Recognition of the CGRP receptor by a helical minibinder

A tyrosine stands out from a helix of the calcitonin gene-related peptide (CGRP) type 1 receptor, offering a ring to pack against and a hydroxyl for hydrogen bonding. The surface around it is the target for a ranked series of variants of a 91-residue minibinder. All structures and outcomes here are computed, and none is measured.

Target sequence: MAQAEEEGFNQTELGVTRNKIMTAQYECYQKIMQDPIQQGEGLYCNRTWDGWLCWNDVAAGTESMQYCPDYFQDFDPSEKVTKICDQDGNWFRHPYSNRTWTNYTLCNNSTHEKVKVCSNCELKSALDFKTAQ

Starting binder: SNNLTPAQKKREEERASSFADLAEEFVEYVKENMEETDSPAEKAKMKKMLQTLQKLAEKALKRMEKLGSSVAKKVKKVIKKIKKVIKKLSQ

Structure prediction before any mutation:
């Protein structure tokens, strides 16, 4: 649905999503390059942009967490995104791709891979993790 | 020489290297999408963002060169890619 907020602003749902991502990335790079270097000892994962979210410096051995971004209609904004800084101060790499990876698997309301959650059941979903990237 | 501990130098190098990697991904993203958009306003936004990234990259390059870091070469390559795409967006 084209929002008539401004003449050149909205193009389509794709254009709105890309504008949000580009804005967040721009702000993230400004933070990455302008914030002071951490003076502390110990291993850290450096602040980074993962394609959708900006991550602060975190100490080695930390699992950092944020809410899912609002870029896509099928993202649940009440769910969490996680990113693991390993014991060596490196961002976790997905075993399949061997690239740094952020866990967005809870954000998608994927109909082929939907999660069935029962608050009093032992059911747990053995789901494919297809949001690696 | 520059008062950094080895750990601080490594952090600066990793930050610059990570920035270069992510900036390159952003450049490729812009390249793919600039051919799909006809909006002058969107092209202007992409161009301004790339110009900001270029400024940050040039600052990082000078820093890496001052440190004598091999990361400087990686940053320089990204700057060339950014400039090329800015030129295309200006056409």
């Amino acid at each position: 649905m084209a929002q008539a907020e401004e003449e050149g602003f909205n193009q389509t749902e794709l254009g709105v999503t890309r504008n949000k991502i580009m804005t967040a990335q721009y702000e993230c790079y400004q933070k990455i390059m302008q914030d002071p270097i951490q003076q502390g000892e110990g291993l850290y994962c450096n602040r980074t942009w993962d394609g959708w979210l900006c991550w602060n410096d975190v100490a080695a051995g930390t699992e950092s967490m944020q809410y899912c971004p609002d870029y896509f209609q099928d993202f649940d904004p009440s769910e969490k995104v996680t990113k693991i800084c390993d014991q060596d101060g490196n961002w976790f790499r997905h075993p399949y791709s061997n690239r740094t990876w952020t866990n967005y698997t809870l954000c998608n309301n994927s109909t082929h891979e939907k999660v069935k959650v029962c608050s009093n059941c032992e059911l747990k979903s053995a789901l494919d993790f297809k949001t690696a990237q | 020489s520059n008062n950094l501990t080895p750990a601080q130098k490594k952090r600066e190098e990793e930050r610059a290297s990570s920035f270069a990697d992510l900036a390159e991904e952003f450049v490729e993203y812009v390249k793919e999408n600039m051919e799909e958009t006809d909006s002058p306003a969107e092209k202007a936004k992409m161009k301004k963002m790339l110009q900001t990234l270029q400024k940050l990259a040039e600052k990082a390059l000078k820093r890496m060169e001052k440190l004598g870091s091999s990361v400087a070469k990686k940053v320089k390559k990204v700057i060339k890619k950014i400039k090329k795409v800015i030129k295309k967006l200006s056409q």

That tyrosine, target Tyr29, shares a helical face with Met22, Tyr26 and Met33. The binder covers this face with Phe19, Leu22 and Phe26 from helix 1, and Met46, Met49, Thr52, Leu53 and Leu56 from helix 2. Each candidate is made from, and compared with, the best design so far, called the baseline.

Candidate 1. M49Y replaces a helix 2 methionine that rests against target Met22 and Tyr26. The change leaves the predicted stability of the complex about the same. The tyrosine keeps the contact with target Tyr26 and trades Met22 for packing and a hydrogen bond at Thr23, perhaps an even exchange.

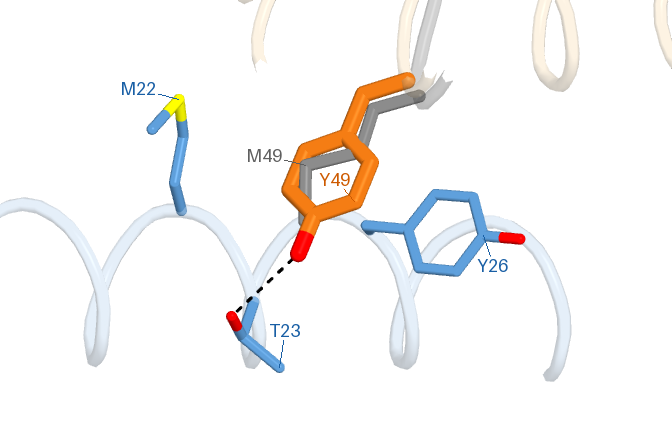
M49Y, with the old side chain in gray, the new one in orange, and target Met22, Thr23 and Tyr26 in blue. Each close-up shows one of several predicted models, with close polar atoms joined by dashes; only those that persist from model to model count as bonds in the text.

Candidate 2. K45V removes a helix 2 lysine that only grazes target Asn19. Swapped into the baseline, it impairs predicted binding. The binder can no longer be placed reliably. So slight a contact hardly explains this, though valine's low helix propensity may contribute.

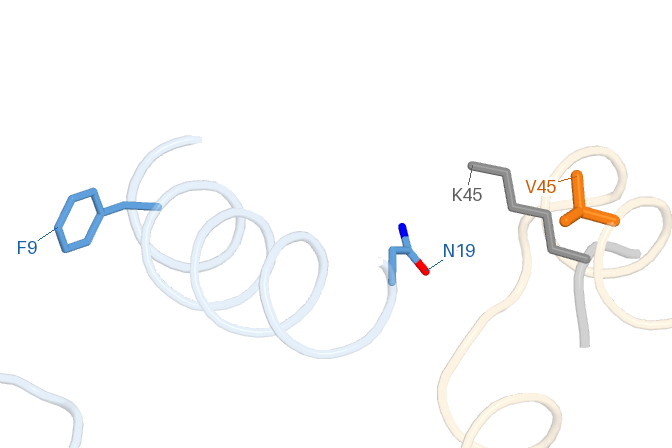
K45V, with target Phe9 and Asn19.

Candidate 3. F19W/M46F enlarges binder Phe19, which lies against target Tyr29 and Met33, and binder Met46, which meets target Met22. The target is expected to be bound about as well as by the baseline. The tryptophan covers target Ile32 and Met33 and hydrogen-bonds to the Tyr29 backbone, while the phenylalanine stays on Met22. Binder Glu36 also gains a salt bridge to target Arg18, yet these additions bring no clear advantage.

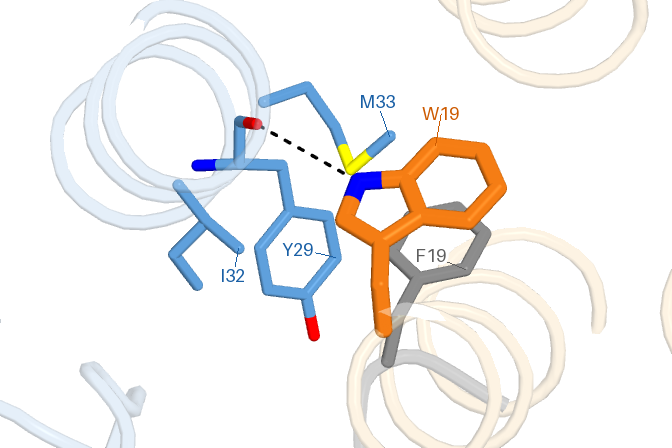
F19W, with target Tyr29, Ile32 and Met33.

Candidate 4. F19I/A41Q takes the same ring away from target Tyr29 and Met33 and lengthens a helix 2 alanine that has no steady target contact. The computed effect on binding is a decrease. No dependable pose emerges, so poorer packing by the branched isoleucine is only a possibility.

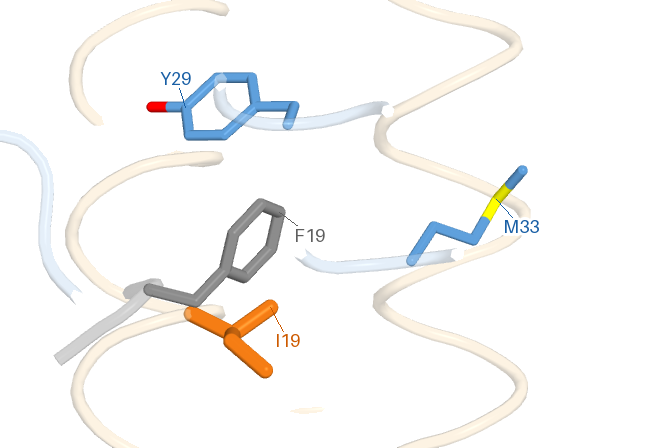
F19I, with target Tyr29 and Met33.

Candidate 5. M46S puts a small polar residue in place of the helix 2 methionine that touches target Met22. With this change introduced, predicted affinity rises, and the candidate becomes the baseline. The serine makes no lasting contact with the target, so the contacts leave the gain unexplained.

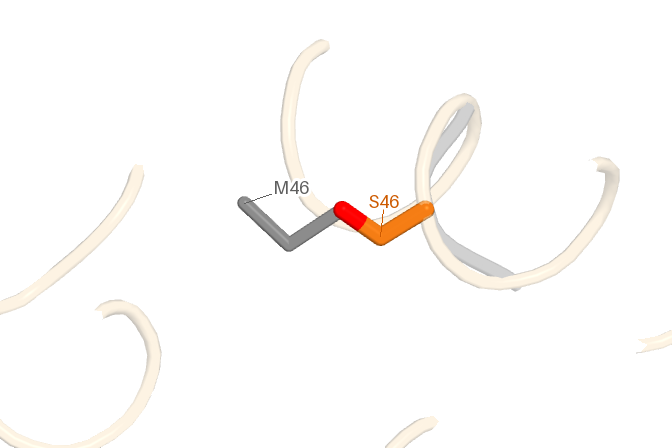
M46S, with the old binder laid onto the new pose and no target residue near enough to draw.

Candidate 6. F19H/A57M exchanges the ring on target Tyr29 and Met33 for histidine and extends a helix 2 alanine that lacks a steady partner. As a result, modelled affinity increases, and both changes are carried forward. Both new side chains meet target Met33. The pose shifts, releasing binder Arg11 and Glu12, while binder Leu22 reaches target Ile32, binder Phe26 reaches target Tyr26, and binder Glu25 hydrogen-bonds to target Tyr29. A better seat along the target helix may account for the gain.

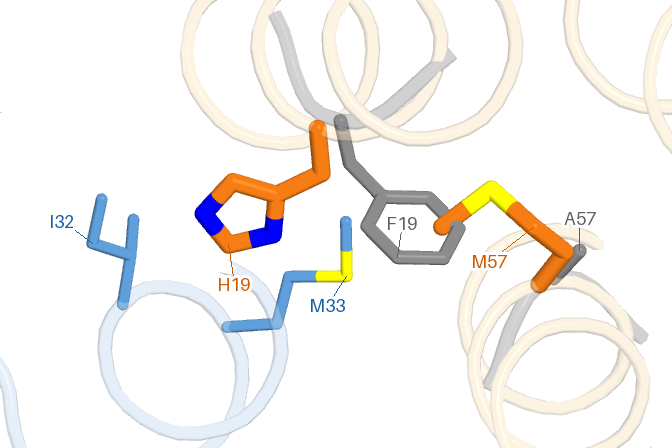
F19H/A57M, with target Ile32 and Met33 and the old binder laid onto the new pose.

Candidate 7. L22K/A23R/F26Y alters the middle of helix 1. The leucine contacts target Tyr29 and Ile32, the alanine brushes Met33, and the phenylalanine spans Met22, Gln25, Tyr26 and Tyr29. Together the changes are predicted to destabilize the complex severely. No reliable pose remains, plausibly because charges and a hydroxyl are costly to bury against this largely nonpolar surface.

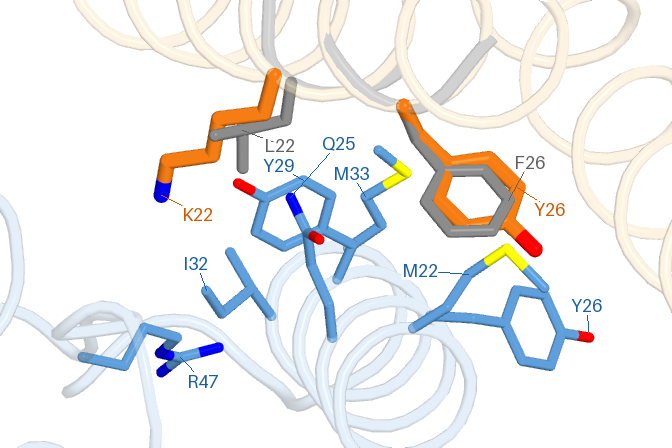
F26Y and L22K laid onto the earlier pose, with target residues including Met22, Tyr26, Tyr29 and Ile32.

Candidate 8. Y29G/M57Y removes the side chain of the binder's own Tyr29, which leans from helix 1 onto target Met22, and replaces the methionine on target Met33. In the baseline, this pair weakens predicted binding. The new tyrosine still meets target Met33, but the glycine holds no contact, and a shift in pose costs binder Glu25 its hydrogen bond. Glycine may loosen the helix, or the bulkier residue 57 may displace it.

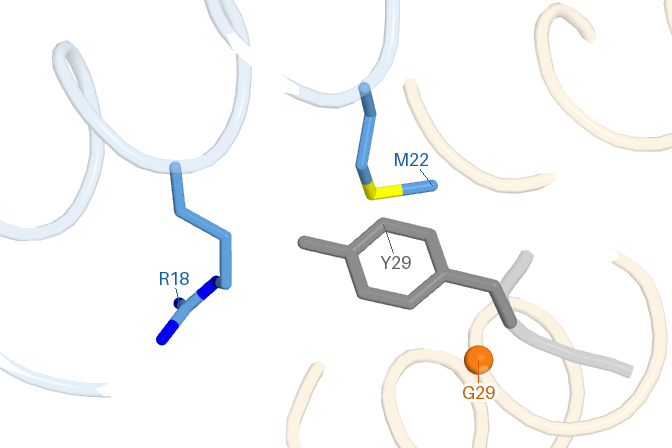
Y29G, with target Arg18 and Met22.

Candidate 9. Y29A/S46M/T52N changes the tyrosine on target Met22, the serine that skims that same residue, and a helix 2 threonine that packs against and hydrogen-bonds to target Tyr26. Following these changes, the target is predicted to be bound better, and all three enter the baseline. The alanine makes only glancing contact, the restored methionine and binder Asn33 settle on target Met22, and binder Asn52 keeps the bond to target Tyr26. Alanine favors a helix and may make room for its neighbors, but no single change can be credited.

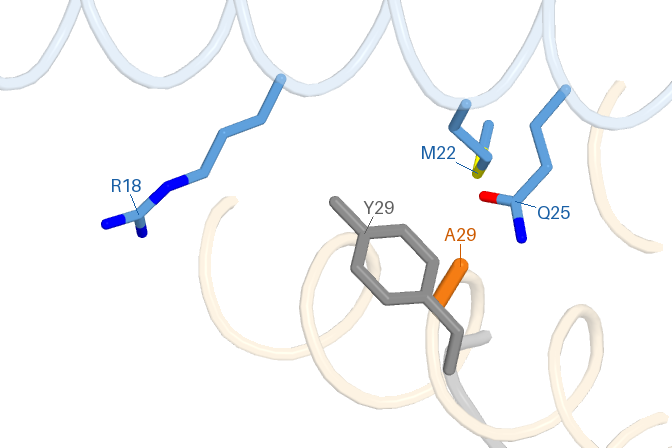
Y29A, with target Arg18, Met22 and Gln25.

Candidate 10. A29T/L53F enlarges that alanine, at the edge of target Met22 and Gln25, and a helix 2 leucine resting on target Met33. Computed binding shows a decrease. The threonine packs on both its target neighbors and hydrogen-bonds to Gln25. The phenylalanine lies on target Tyr26 and Tyr29, while binder Arg15 and Met57 lose hold of target Met33, a loss that may outweigh the additions.

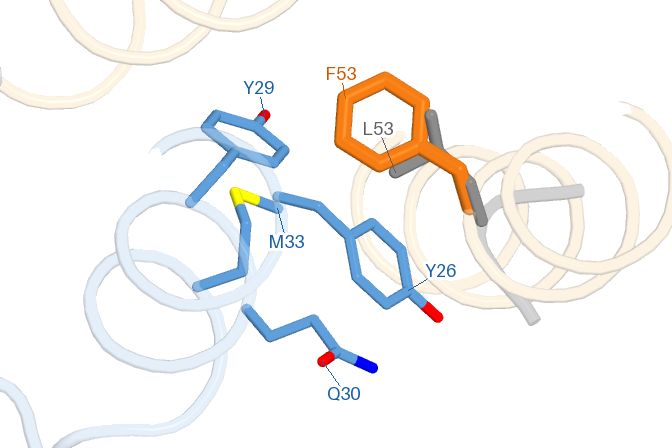
L53F, with target Tyr26, Tyr29, Gln30 and Met33.

Candidate 11. E25L/E42D/L53F replaces the glutamates hydrogen-bonded to target Tyr29 and Asn19, respectively, along with the leucine on target Met33. With these introduced, predicted affinity falls sharply. The pose shifts, both hydrogen bonds disappear, and the phenylalanine leaves target Met33 for Tyr29. Losing the polar links probably compounds the disturbed packing.

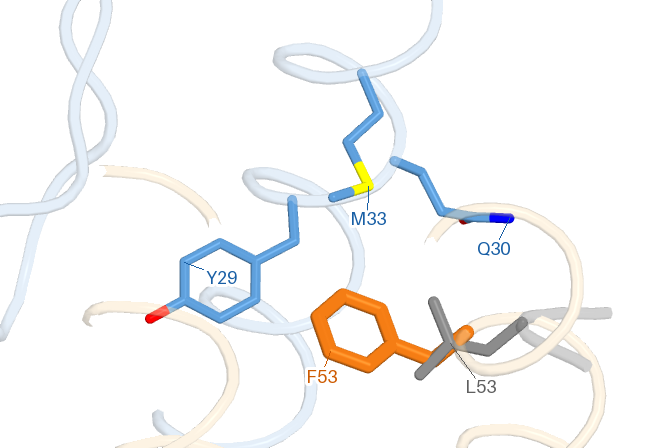
L53F, with target Tyr29, Gln30 and Met33.

Candidate 12. H19S/N33L shrinks the histidine on target Met33 and replaces a helix 1 asparagine that touches target Arg18 and Met22 and bonds to the Asn19 backbone. As a result, expected affinity decreases. Both new residues keep the old packing partners, but leucine's side chain cannot hydrogen-bond. That loss, or serine's smaller surface, could be responsible.

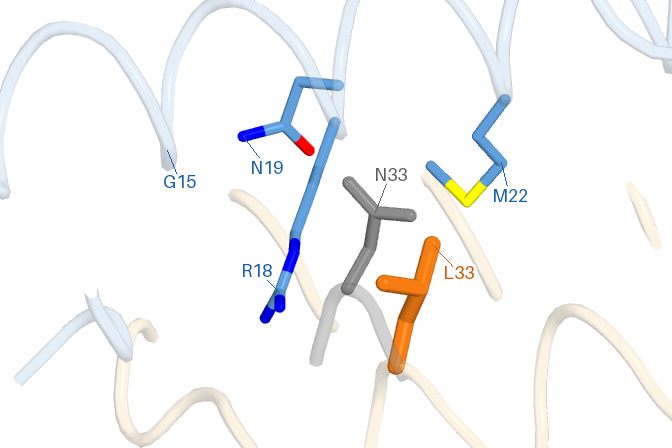
N33L, with target Gly15, Arg18, Asn19 and Met22.

Candidate 13. R15L/V30W/M49L involves both helices. The arginine bonds to the target Met33 backbone and lies on Ile37, the valine scarcely reaches Met22, and the methionine covers Thr23 and Tyr26. Swapped into the baseline, the set impairs modelled binding. The tryptophan spreads over target Arg18, Ile21 and Met22 and bonds to Gln25, but binder Leu15 retains only target Ile37, and binder Leu49 trades target Thr23 for Met22. The pose shifts and binder Asn52 loses its hydrogen bond, suggesting that the added packing comes at the expense of fit elsewhere.

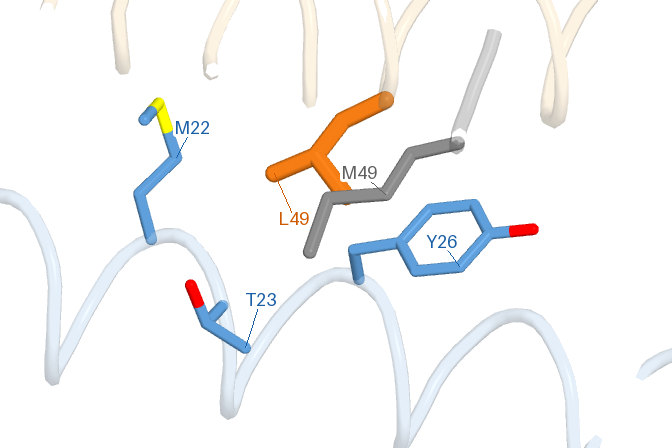
M49L, with target Met22, Thr23 and Tyr26.

Candidate 14. L56P replaces a helix 2 leucine lying against target Met33 and Gln34. The target is expected to be bound less well than by the baseline. Proline keeps only Met33, and binder Arg15 loses its bond to that residue's backbone. Shorter reach and the lack of a backbone NH to support the helix are likely causes.

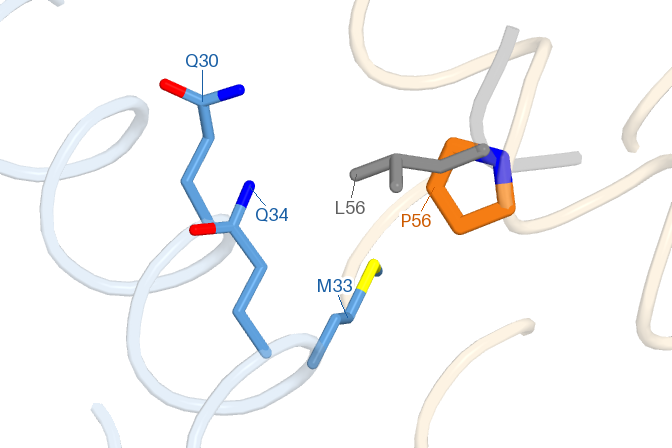
L56P, with target Gln30, Met33 and Gln34.

Candidate 15. H19M/M49V exchanges the histidine on target Met33 and the methionine on target Thr23 and Tyr26. The predicted effect on binding is a large decrease. Binder Met19 adds target Ile32, but the valine reaches only Tyr26, and binder Glu25, Phe26 and Leu53 lose contacts as the pose shifts. A short, branched residue 49 may support the interface poorly, although its effect is not isolated.

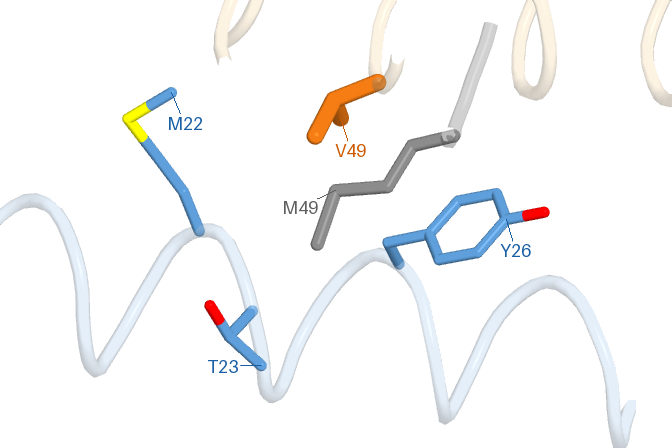
M49V, with target Met22, Thr23 and Tyr26.

Candidate 16. A23Y/E25L/F26Y changes the alanine near target Met33, the glutamate bonded to target Tyr29, and the phenylalanine nestled among target Met22, Gln25, Tyr26 and Tyr29. The combination greatly destabilizes the modelled complex. Without a trustworthy pose, the cause is uncertain. F26Y also occurs in candidate 7, hinting that a hydroxyl fits poorly there, but E25L is likewise shared with candidate 11.

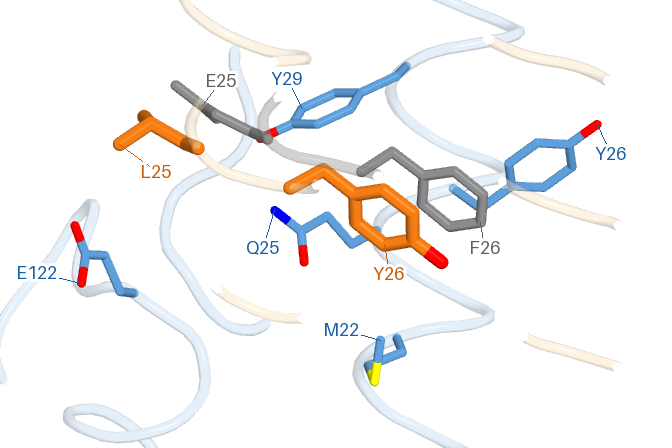
F26Y and E25L, with target residues including Met22, Gln25, Tyr26 and Tyr29.

Candidate 17. H19N/A29T/N33Y replaces the histidine on target Met33, the alanine beside target Met22 and Gln25, and the asparagine at target Arg18, Asn19 and Met22. With these introduced, predicted affinity holds roughly steady, and the baseline stays. Binder Asn19 still meets target Met33, and the threonine bonds to target Gln25. The tyrosine packs where the asparagine did and bonds to the target Gly15 backbone, perhaps standing in for the former hydrogen bond.

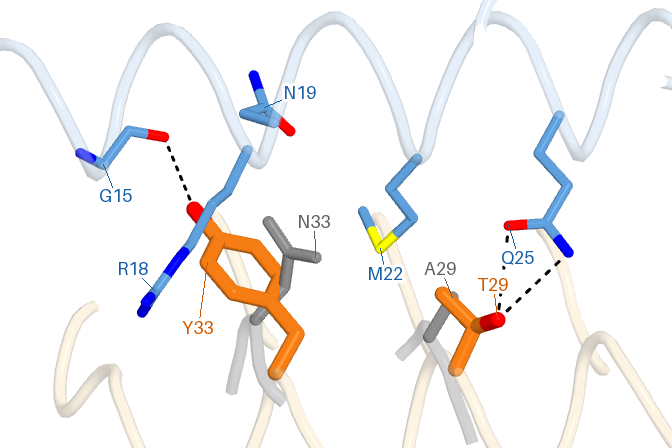
N33Y and A29T, with target Gly15, Arg18, Asn19, Met22 and Gln25.

The best design overall is candidate 9, which has a confidently modelled interface and is predicted to bind far better than the start. It carries F19H/Y29A/T52N/A57M, with position 46 returned to methionine.

Final binder: SNNLTPAQKKREEERASSHADLAEEFVEAVKENMEETDSPAEKAKMKKMLQNLQKLMEKALKRMEKLGSSVAKKVKKVIKKIKKVIKKLSQ

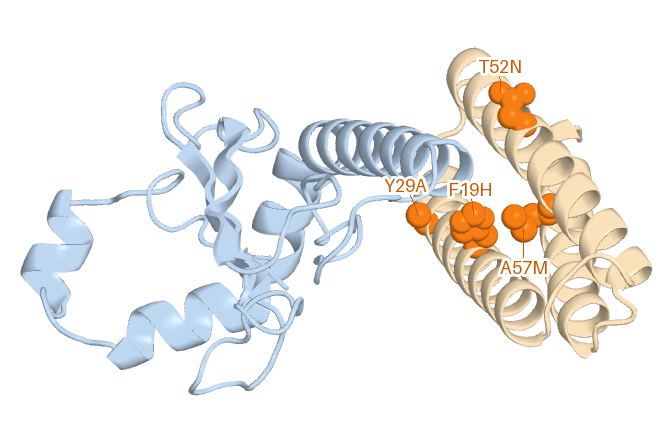
The final complex, with the target in pale blue, the binder in pale orange, and side chains that differ from the start as orange spheres.

The predictions favor a binder that covers the strip of target Met22, Tyr26, Tyr29 and Met33 with mostly nonpolar side chains. Binder Leu22 and Phe26 occupy the center, the long, flexible Met49 lies alongside, and His19, Leu53, Leu56 and Met57 gather around target Met33. Binder position 29 can be as small as alanine, while position 46 shows no consistent preference.

Around this core, they favor polar partners: binder Glu25 and Asn52 for the target tyrosines, binder Arg15 and Asn33 for the target backbone, and binder Glu36, Glu42 and Lys45 for target Arg18, Asn19 and Thr23, respectively. Valine at binder position 45 and proline at 56 are each disfavored alone. Evidence from combined changes also argues against positive charges at 22 and 23, leucine at 25, tyrosine at 26, glycine at 29, shorter branched residues at 49 and phenylalanine at 53.